Client: The target is small nuclear ribonucleoprotein G from green plants: MSRSGQPPDLKKYMDKQLQIKLNANRLVTGTLRGFDQFMNLVIDNTVEVNGNDKNEIGMVVIRGNSVVTIEALEPVARPQQ

The starting design is an antibody Fv: VH: QVQLQESGPGLVKPSETLSLTCTVSGFSISDDQWHWVRQAPGKGLEWLGVIDGDGDTDYNTPFTSRLTISVDTSKNQFSLKLSSVTAADTAVYYCARQYPMSIDHWGQGTLVTVSS VL: EIVLTQSPDFQSVTPKEKVTITCRASQSVWLLLHWYQQKPDQSPKLLIKHARKLASGIPSRFSGSGSGTDFTLTINSLEAEDAATYYCQQNHDDPYTFGQGTKLEIK

Co-folded model of the target and the binder:
């Protein structure tokens, strides 16, 4: 995959449960089902955490500019290529 | 409401440069991703490339040596230049907005004919 | 390059019938597949995003399903205005690609 600009390599996180920190200290968890070169993310089985509240919000698109950190909640295999 | 309008010459001679501009209204160009897509007469859709508001581009592989996409945020416009055109470049050219991950708005399209 | 193959290329259909159009990707595009409608002499119009989500303003008779390599667009009760060419499109990997199109005509 070659393009202008160099986003983080999210391929290793495909189909993995992630914890994603967003702007304004928002936190979601969910499964990565897609991404593009602008770091826009398709997340499924998404749970948004607001203090003690957990809201299941299904499949969402998270804009790349809203993402602060991405962390895998399960082991990530090293890519062979 | 967002609107996109392609403009530029409808006739271009072989070996010259095809040049088009997309004017965006109702939306700031600096916030989203902006695409060029073309469609030869009677044929399907072909993706040419994308630019974001910061000027970062990505081009379809066959076009990397001939295609330049640029953005002018002060005019809320983005542009396409395709050099060394041949009859195979005759097509309707569309500009389009991506938000957030899908192309949700398309311009009206403009036919560019490459002919002597 | 990811090739998207649609089936059928052409279908003549009767109003009120259920119509199914398929799109198969040469490799997994996960959920990054979208459906567009294009009427003659018009721009494409987004119908379904991310395989399954109805785009804004699109009638509920349209739906999408699938993931990975096999995707389906369904029109549950065809209306005359649905006569158009339908394209699938992926944005998982460079270059972004479209299917060859499926043309629907009304009998």
């Amino acid at each position: 995959m070659s393009r202008s600009g160099q986003p983080p390599d999210l391929k290793k996180y495909m189909d993995k449960q992630l914890q994603i920190k967003l702007n304004a200290n928002r936190l979601v968890t969910g499964t990565l089902r897609g991404f593009d070169q602008f770091m826009n993310l398709v997340i499924d089985n998404t749970v948004e955490v607001n203090g003690n509240d957990k809201n299941e919000i299904g499949m969402v698109v998270i804009r790349g500019n809203s993402v602060v950190t991405i962390e895998a909640l399960e082991p990530v295999a090293r890519p062979q290529q | 409401q967002v609107q996109l309008q392609e403009s530029g010459p409808g006739l271009v001679k072989p070996s010259e440069t095809l040049s088009l501009t997309c004017t965006v209204s109702g939306f700031s160009i600096s916030d989203d991703q902006w695409h060029w897509v073309r469609q030869a007469p009677g044929k399907g859709l072909e993706w040419l490339g994308v630019i974001d508001g910061d000027g970062d581009t990505d081009y379809n592989t066959p076009f990397t040596s001939r295609l330049t996409i640029s953005v002018d945020t002060s005019k809320n416009q983005f542009s396409l230049k395709l050099s060394s055109v041949t009859a195979a470049d005759t097509a309707v050219y569309y500009c389009a907005r991506q938000y957030p991950m899908s192309i949700d708005h398309w311009g009206q399209g403009t036919l560019v004919t490459v002919s002597s | 390059e990811i090739v998207l193959t649609q089936s059928p290329d052409f279908q003549s259909v009767t109003p009120k019938e259920k119509v199914t159009i398929t799109c198969r990707a040469s490799q997994s595009v996960w959920l990054l597949l979208h459906w567009y409608q294009q009427k003659p002499d018009q721009s494409p119009k987004l119908l379904i995003k991310h395989a399954r989500k109805l785009a804004s303003g699109i009638p509920s008779r349209f739906s999408g399903s699938g993931s990975g390599t096999d995707f389906t667009l369904t029109i549950n009760s065809l209306e005359a205005e649905d006569a158009a060419t339908y394209y699938c499109q992926q944005n998982h990997d460079d270059p972004y690609t479209f299917g060859q199109g499926t043309k629907l005509e009304i009998k």

How does it sit on the target?

Consultant: The structures and effects on binding are all computed predictions, not measurements. Numbering is sequential along each chain, and binder residues are marked heavy or light.

Heavy Gln33, Val50 and Asp52 gather around target Phe38, and heavy Asp32 forms a salt bridge with target Arg63. In CDR-H3, heavy Gln98 hydrogen-bonds to target Asp36, while heavy Met101 lies across the neighbouring strands. Light Trp30, Leu31 and Leu32 cover the target's surface around Met14 and Arg33 to Phe35.

Client: How does light D94Y compare with the starting design?

Consultant: It probably underperforms. Light Asp94, in CDR-L3, only grazes target Arg3 and Gln37. Tyrosine adds bulk and removes a negative charge near that arginine, but the variant has no reliable modelled pose, so the cause is uncertain.

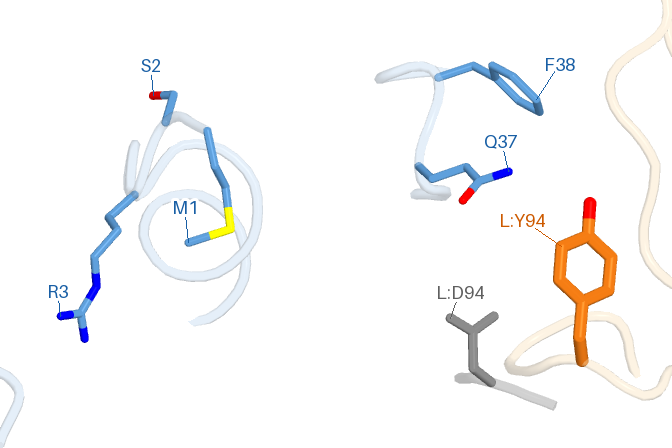
Light D94Y, with the old side chain gray, the new one orange, and target residues including Arg3, Gln37 and Phe38 blue. In every panel, a dashed line is a polar contact in that particular model; a bond that most other predictions lack is treated as absent in the text.

Client: Would heavy Q33M make a stronger or a weaker candidate?

Consultant: Much weaker, by prediction. Heavy Gln33, in CDR-H1, rests against target Phe38. Methionine would normally suit an aromatic neighbour, yet the complex cannot be placed with confidence. The polar amide may matter here.

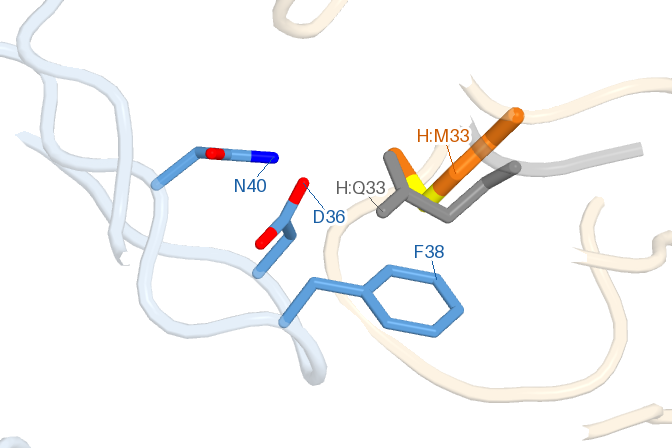
Heavy Q33M beside target Asp36, Phe38 and Asn40.

Client: Gain, loss or no change from heavy Y99S with heavy P100L?

Consultant: A predicted loss. In CDR-H3, heavy Tyr99 leans on target Arg63, while heavy Pro100 touches target Val61 and Arg63 and makes a backbone hydrogen bond to target Asn40. The pair removes a ring and puts a larger side chain in the proline's place. No dependable pose results, and neither mutation can be blamed alone.

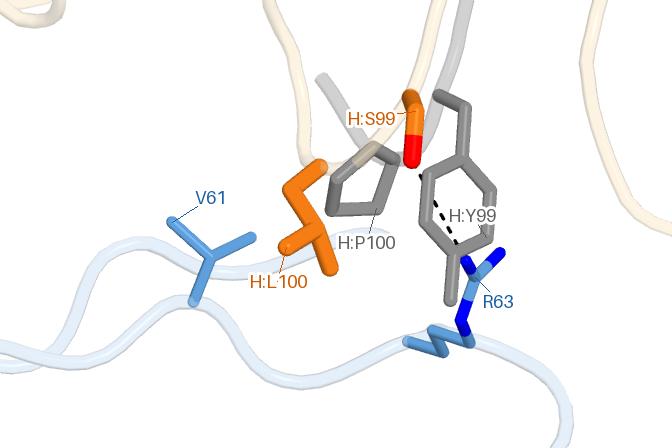
Heavy Y99S and P100L with target Val61 and Arg63.

Client: Does heavy D58L make the binder less effective?

Consultant: No, it is predicted to be more effective, and it becomes the current lead. Heavy Asp58, in CDR-H2, contacts target Arg3 and Gln37, hydrogen-bonding to the latter. Leucine gives up that bond, keeps both neighbours and reaches target Phe38, whose ring plausibly prefers a nonpolar partner.

Elsewhere, light His92 now settles against target Phe35, hydrogen-bonds to its backbone, and uses its own backbone to bond with target Gln37. Heavy Met101 loses touch with target Asp36.

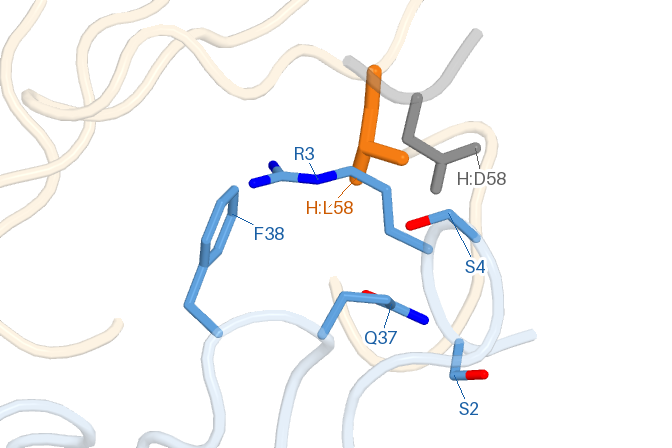
Heavy D58L near target Arg3, Gln37 and Phe38.

Client: How does heavy M101V fare against the current lead?

Consultant: It probably outperforms it, and is carried forward with heavy D58L. The methionine spans target Phe35, Asn40, Leu41, Val42 and Val61, whereas valine meets only Asn40 and Val61. A smaller footprint does not itself explain a gain, though a compact, branched side chain may be easier to seat. Light Tyr96 also trades its hydrogen bond with target Gln37 for simple packing.

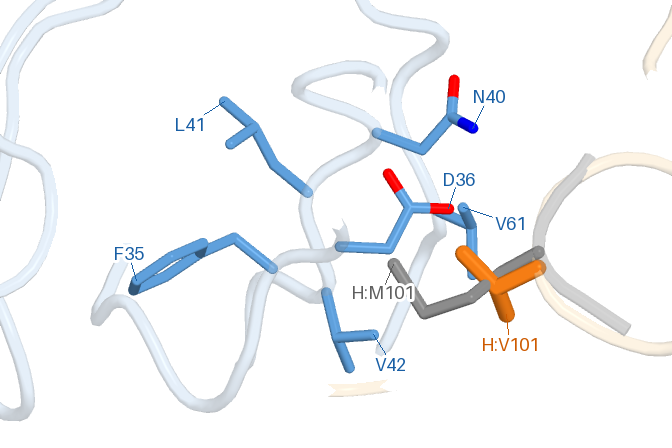
Heavy M101V with target Phe35, Asn40, Leu41, Val42 and Val61.

Client: Is a variant with light H92Y and light Y96L stronger or weaker?

Consultant: Weaker, the prediction suggests. Both sit in CDR-L3. Light Tyr92 keeps the contact with target Phe35 and the backbone bond to target Gln37, but lacks the histidine's hydrogen bond to the Phe35 backbone. Light Leu96 loses the tyrosine's contact with target Gln37. Either loss could contribute.

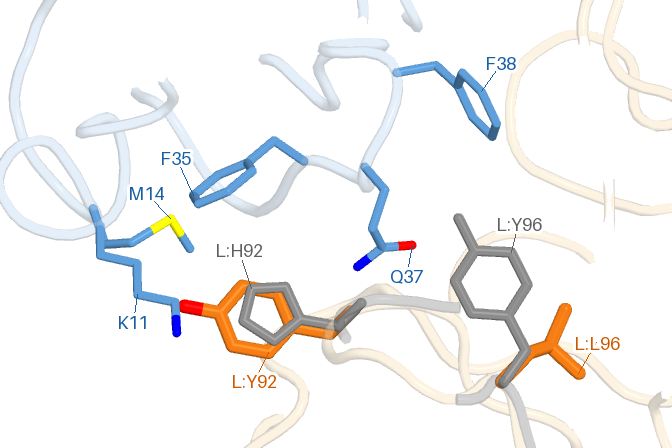
Light H92Y and Y96L near target Met14, Phe35 and Gln37.

Client: Is light W30T a gain, a loss or no change?

Consultant: Essentially no change is expected, so the current lead stays. Light Trp30, in CDR-L1, covers target Met14 and Asp15, while threonine touches Met14 and Gly34. Target Gln37 gains a hydrogen bond from light Asp93 and loses the one with the light His92 backbone. The large ring seems dispensable.

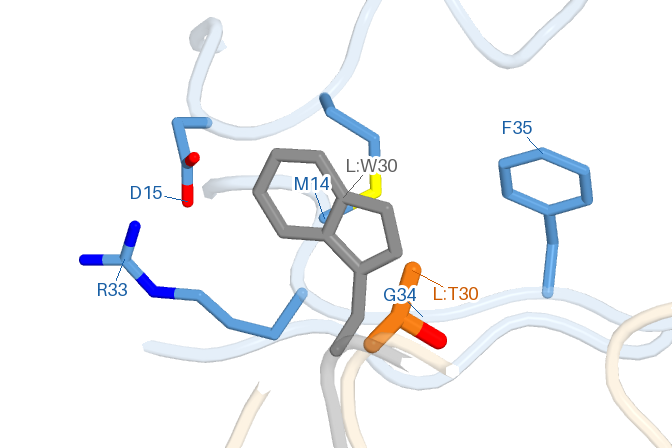
Light W30T beside target Met14, Asp15 and Gly34.

Client: Does light L32F reduce the binder's effectiveness?

Consultant: Yes, predicted binding is far poorer. Light Leu32, in CDR-L1, sits against the target strand at Gly34 and Phe35. Glycine lets a partner come close to the backbone, so a rigid ring may not fit, but there is no trustworthy pose to confirm that.

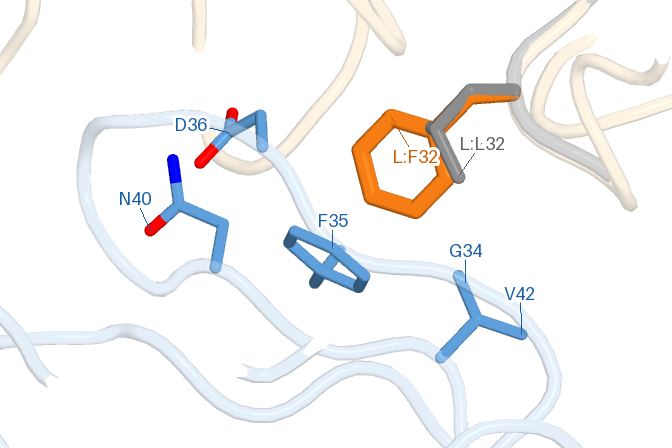
Light L32F with target Gly34, Phe35 and Asp36.

Client: How do heavy Q33Y and heavy V101M together affect the current lead?

Consultant: The variant probably underperforms by a wide margin. In the lead, heavy Gln33 both touches target Phe38 and hydrogen-bonds to target Asn40. Tyrosine keeps only the Phe38 contact. Heavy Asp52 and Leu58 come away from that ring, and the leucine also leaves target Gln37.

The methionine adds target Leu41 and Val42 to the valine's contacts, heavy Pro100 meets target Arg63, and light Tyr96 regains its bond to target Gln37. These additions apparently do not compensate.

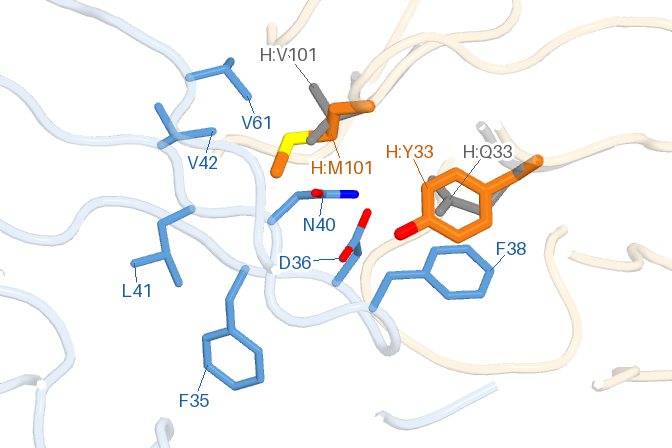
Heavy Q33Y and V101M with target Phe38, Asn40, Val42 and Val61.

Client: Would light L31V with light Y96T be stronger or weaker?

Consultant: Neither; it is modelled as about equivalent and is not kept. Light Leu31 pairs backbone to backbone with target Arg33 and touches both it and target Met59. Valine loses the hydrogen bond and exchanges Met59 for target Val42. Light Thr96 hydrogen-bonds to target Gln37, while light His92 loses its bond there. The changes may offset each other.

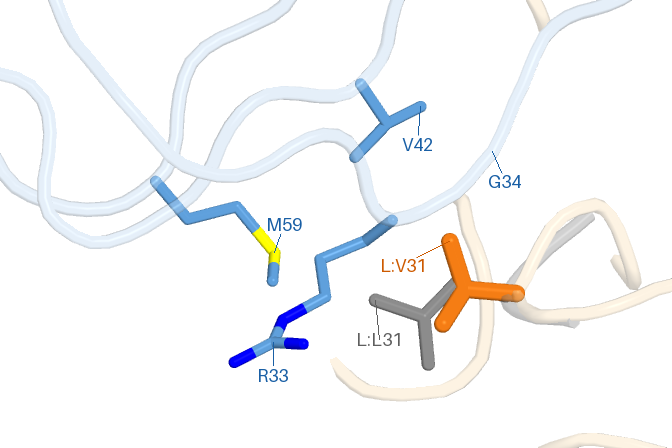
Light L31V near target Arg33, Val42 and Met59.

Client: Gain, loss or no change from light D93T?

Consultant: No real change is predicted. Aspartate and threonine alike only brush target Gln37, so the charge at this CDR-L3 position seems to matter little. The lead keeps aspartate.

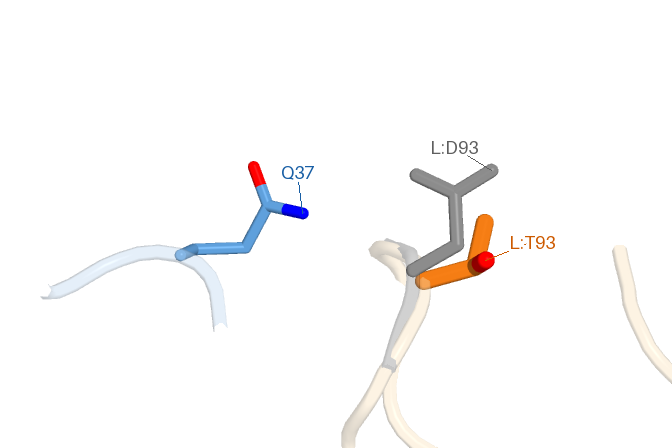
Light D93T beside target Gln37.

Client: Does heavy Q33Y alone leave the binder less effective?

Consultant: Yes, less effective in the prediction. Tyrosine lies against target Phe38 and Asn40 but lacks the glutamine's hydrogen bond to Asn40. Heavy Asp52 again leaves target Phe38, and target Gln37 loses its bond with light His92 and its packing with light Tyr96. As methionine also fares poorly, this position seems to favor the amide. The milder drop without heavy V101M again supports valine at heavy 101.

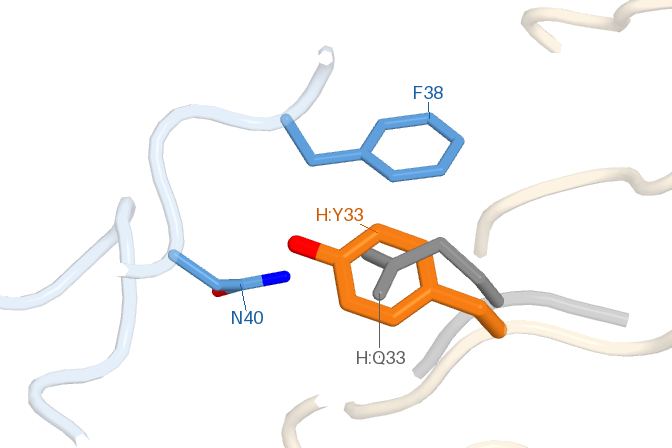
Heavy Q33Y with target Phe38 and Asn40.

Client: How does heavy D31I with light W30L compare with the current lead?

Consultant: It probably falls far short. Heavy Ile31, in CDR-H1, keeps the backbone hydrogen bond to target Arg63, but removes a negative charge near that arginine. Light Leu30 keeps target Met14 and swaps Asp15 for Gly34 and Phe35. The lost charge or the shifted packing could be responsible; the contacts do not explain so large a drop.

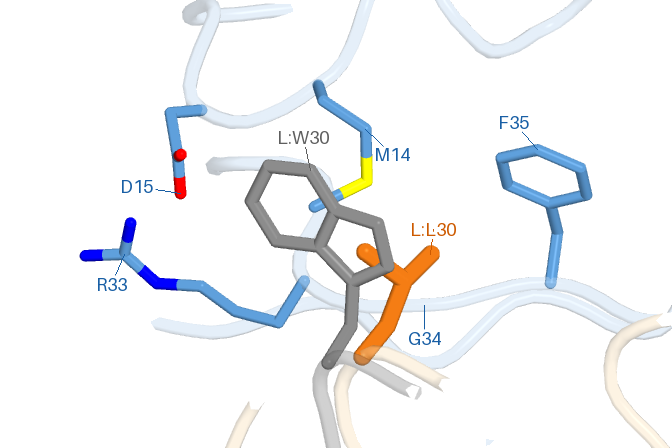
Light W30L near target Met14, Asp15, Gly34 and Phe35.

Client: Is light Y96V a stronger or a weaker candidate?

Consultant: Neither, as computed, so the lead is unchanged. Valine gives up the tyrosine's contact with target Gln37 at no evident cost. That points toward light H92Y in the earlier pair with Y96L, although valine is not leucine.

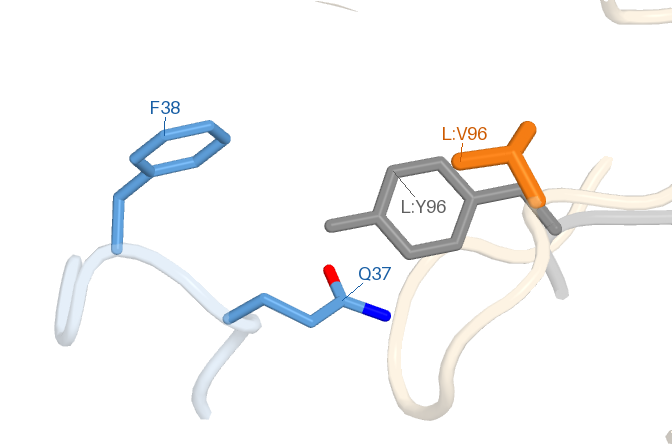
Light Y96V beside target Gln37 and Phe38.

Client: Does heavy Y99G bring a gain, a loss or no change?

Consultant: About no change is expected, and tyrosine stays. Glycine abandons target Arg63, which also loses its bond with heavy Asp31 and has the like charge of heavy Arg97 nearby. Target Gln37 loses its light His92 bond and light Tyr96 contact. In possible compensation, heavy Pro100 meets target Arg63 and heavy Val101 reaches target Val42.

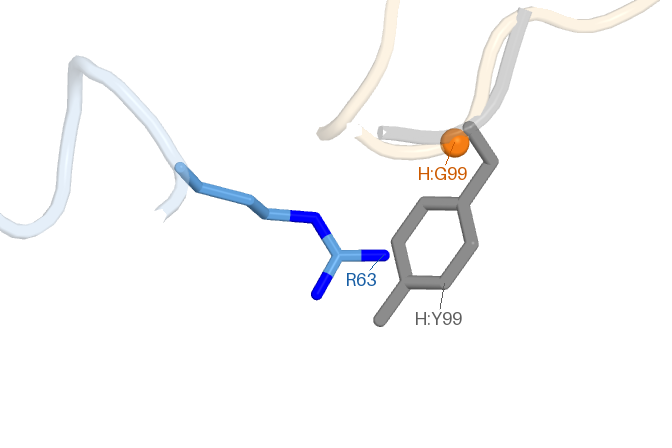
Heavy Y99G with target Arg63.

Client: Do heavy Y59K and light W30L make the binder less effective?

Consultant: Yes, according to the prediction. Heavy 59, in CDR-H2, makes no lasting target contact as tyrosine or lysine. Light Leu30 again shifts from target Asp15 toward Gly34 and Phe35. Both variants containing it do worse, which casts suspicion on leucine, but neither isolates it.

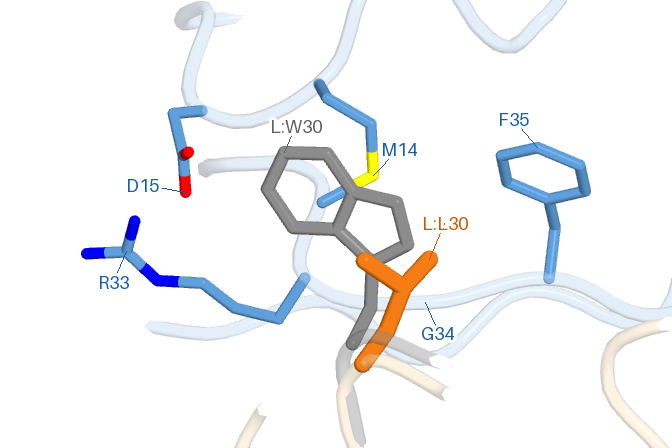
Light W30L with target Met14, Asp15, Gly34 and Phe35.

Client: How does heavy Y59R with heavy P100G measure up?

Consultant: It probably outperforms the current lead, and both mutations are kept. Heavy Arg59, like the tyrosine, has no settled contact with the target. Heavy Gly100 retains the backbone bond to target Asn40 but loses the proline's contact with target Val61. Heavy Val101 gains target Val42, and light Tyr96 leaves target Gln37. Glycine may let CDR-H3 seat the valine better, though the credit belongs to the pair.

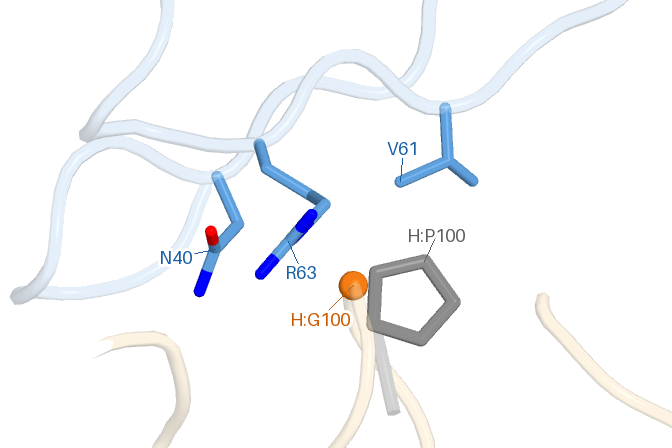
Heavy P100G near target Asn40, Val61 and Arg63.

Client: Would light L32R be stronger or weaker?

Consultant: Far weaker, the prediction indicates, with no convincing pose. Arginine puts a long, charged side chain where leucine fits against target Gly34 and Phe35. Together with the phenylalanine result, this suggests a snug site with little room for anything larger.

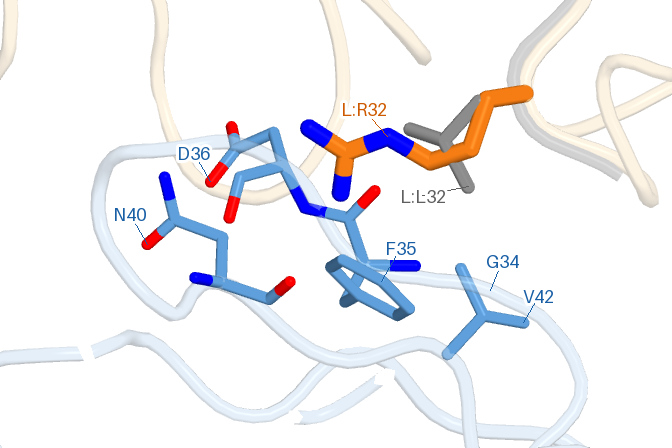
Light L32R laid onto the earlier design's pose, with target Gly34, Phe35 and Asp36.

Client: Which design ranks highest overall?

Consultant: The one carrying heavy D58L, Y59R, P100G and M101V, with the light chain unchanged. It is predicted to be far better than the start, and its interface is modelled with confidence.

Its sequence is: VH: QVQLQESGPGLVKPSETLSLTCTVSGFSISDDQWHWVRQAPGKGLEWLGVIDGDGDTLRNTPFTSRLTISVDTSKNQFSLKLSSVTAADTAVYYCARQYGVSIDHWGQGTLVTVSS VL: EIVLTQSPDFQSVTPKEKVTITCRASQSVWLLLHWYQQKPDQSPKLLIKHARKLASGIPSRFSGSGSGTDFTLTINSLEAEDAATYYCQQNHDDPYTFGQGTKLEIK

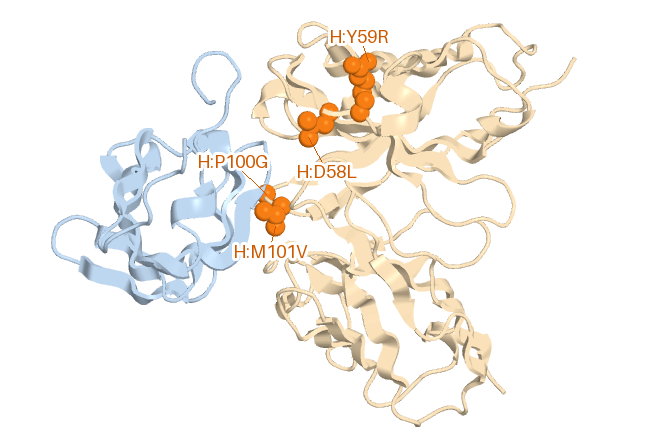
The whole final complex, with the target pale blue, the binder pale orange and the side chains that differ from the start as orange spheres.

Client: What does this target want from a binder?

Consultant: The predictions favor surrounding target Phe38, with a nonpolar leucine at heavy 58 and a glutamine at heavy 33 that also bonds to target Asn40. Over target Asn40, Val42 and Val61, they favor compact valine at heavy 101, preceded by glycine, at least alongside heavy Arg59. Along target Gly34 and Phe35, they favor light Leu32 and probably the hydrogen-bonding light His92. Acidic heavy Asp31 and Asp32 look worth keeping near target Arg63, though neither is varied alone.

They argue against methionine or tyrosine at heavy 33, phenylalanine or arginine at light 32, and tyrosine at light 94. Leucine at light 30 or heavy 100 is suspect, but only from paired mutations. Threonine at light 30 or 93, valine at light 96 and glycine at heavy 99 are each tolerated, so close fit at the central positions appears to count for more than side-chain bulk.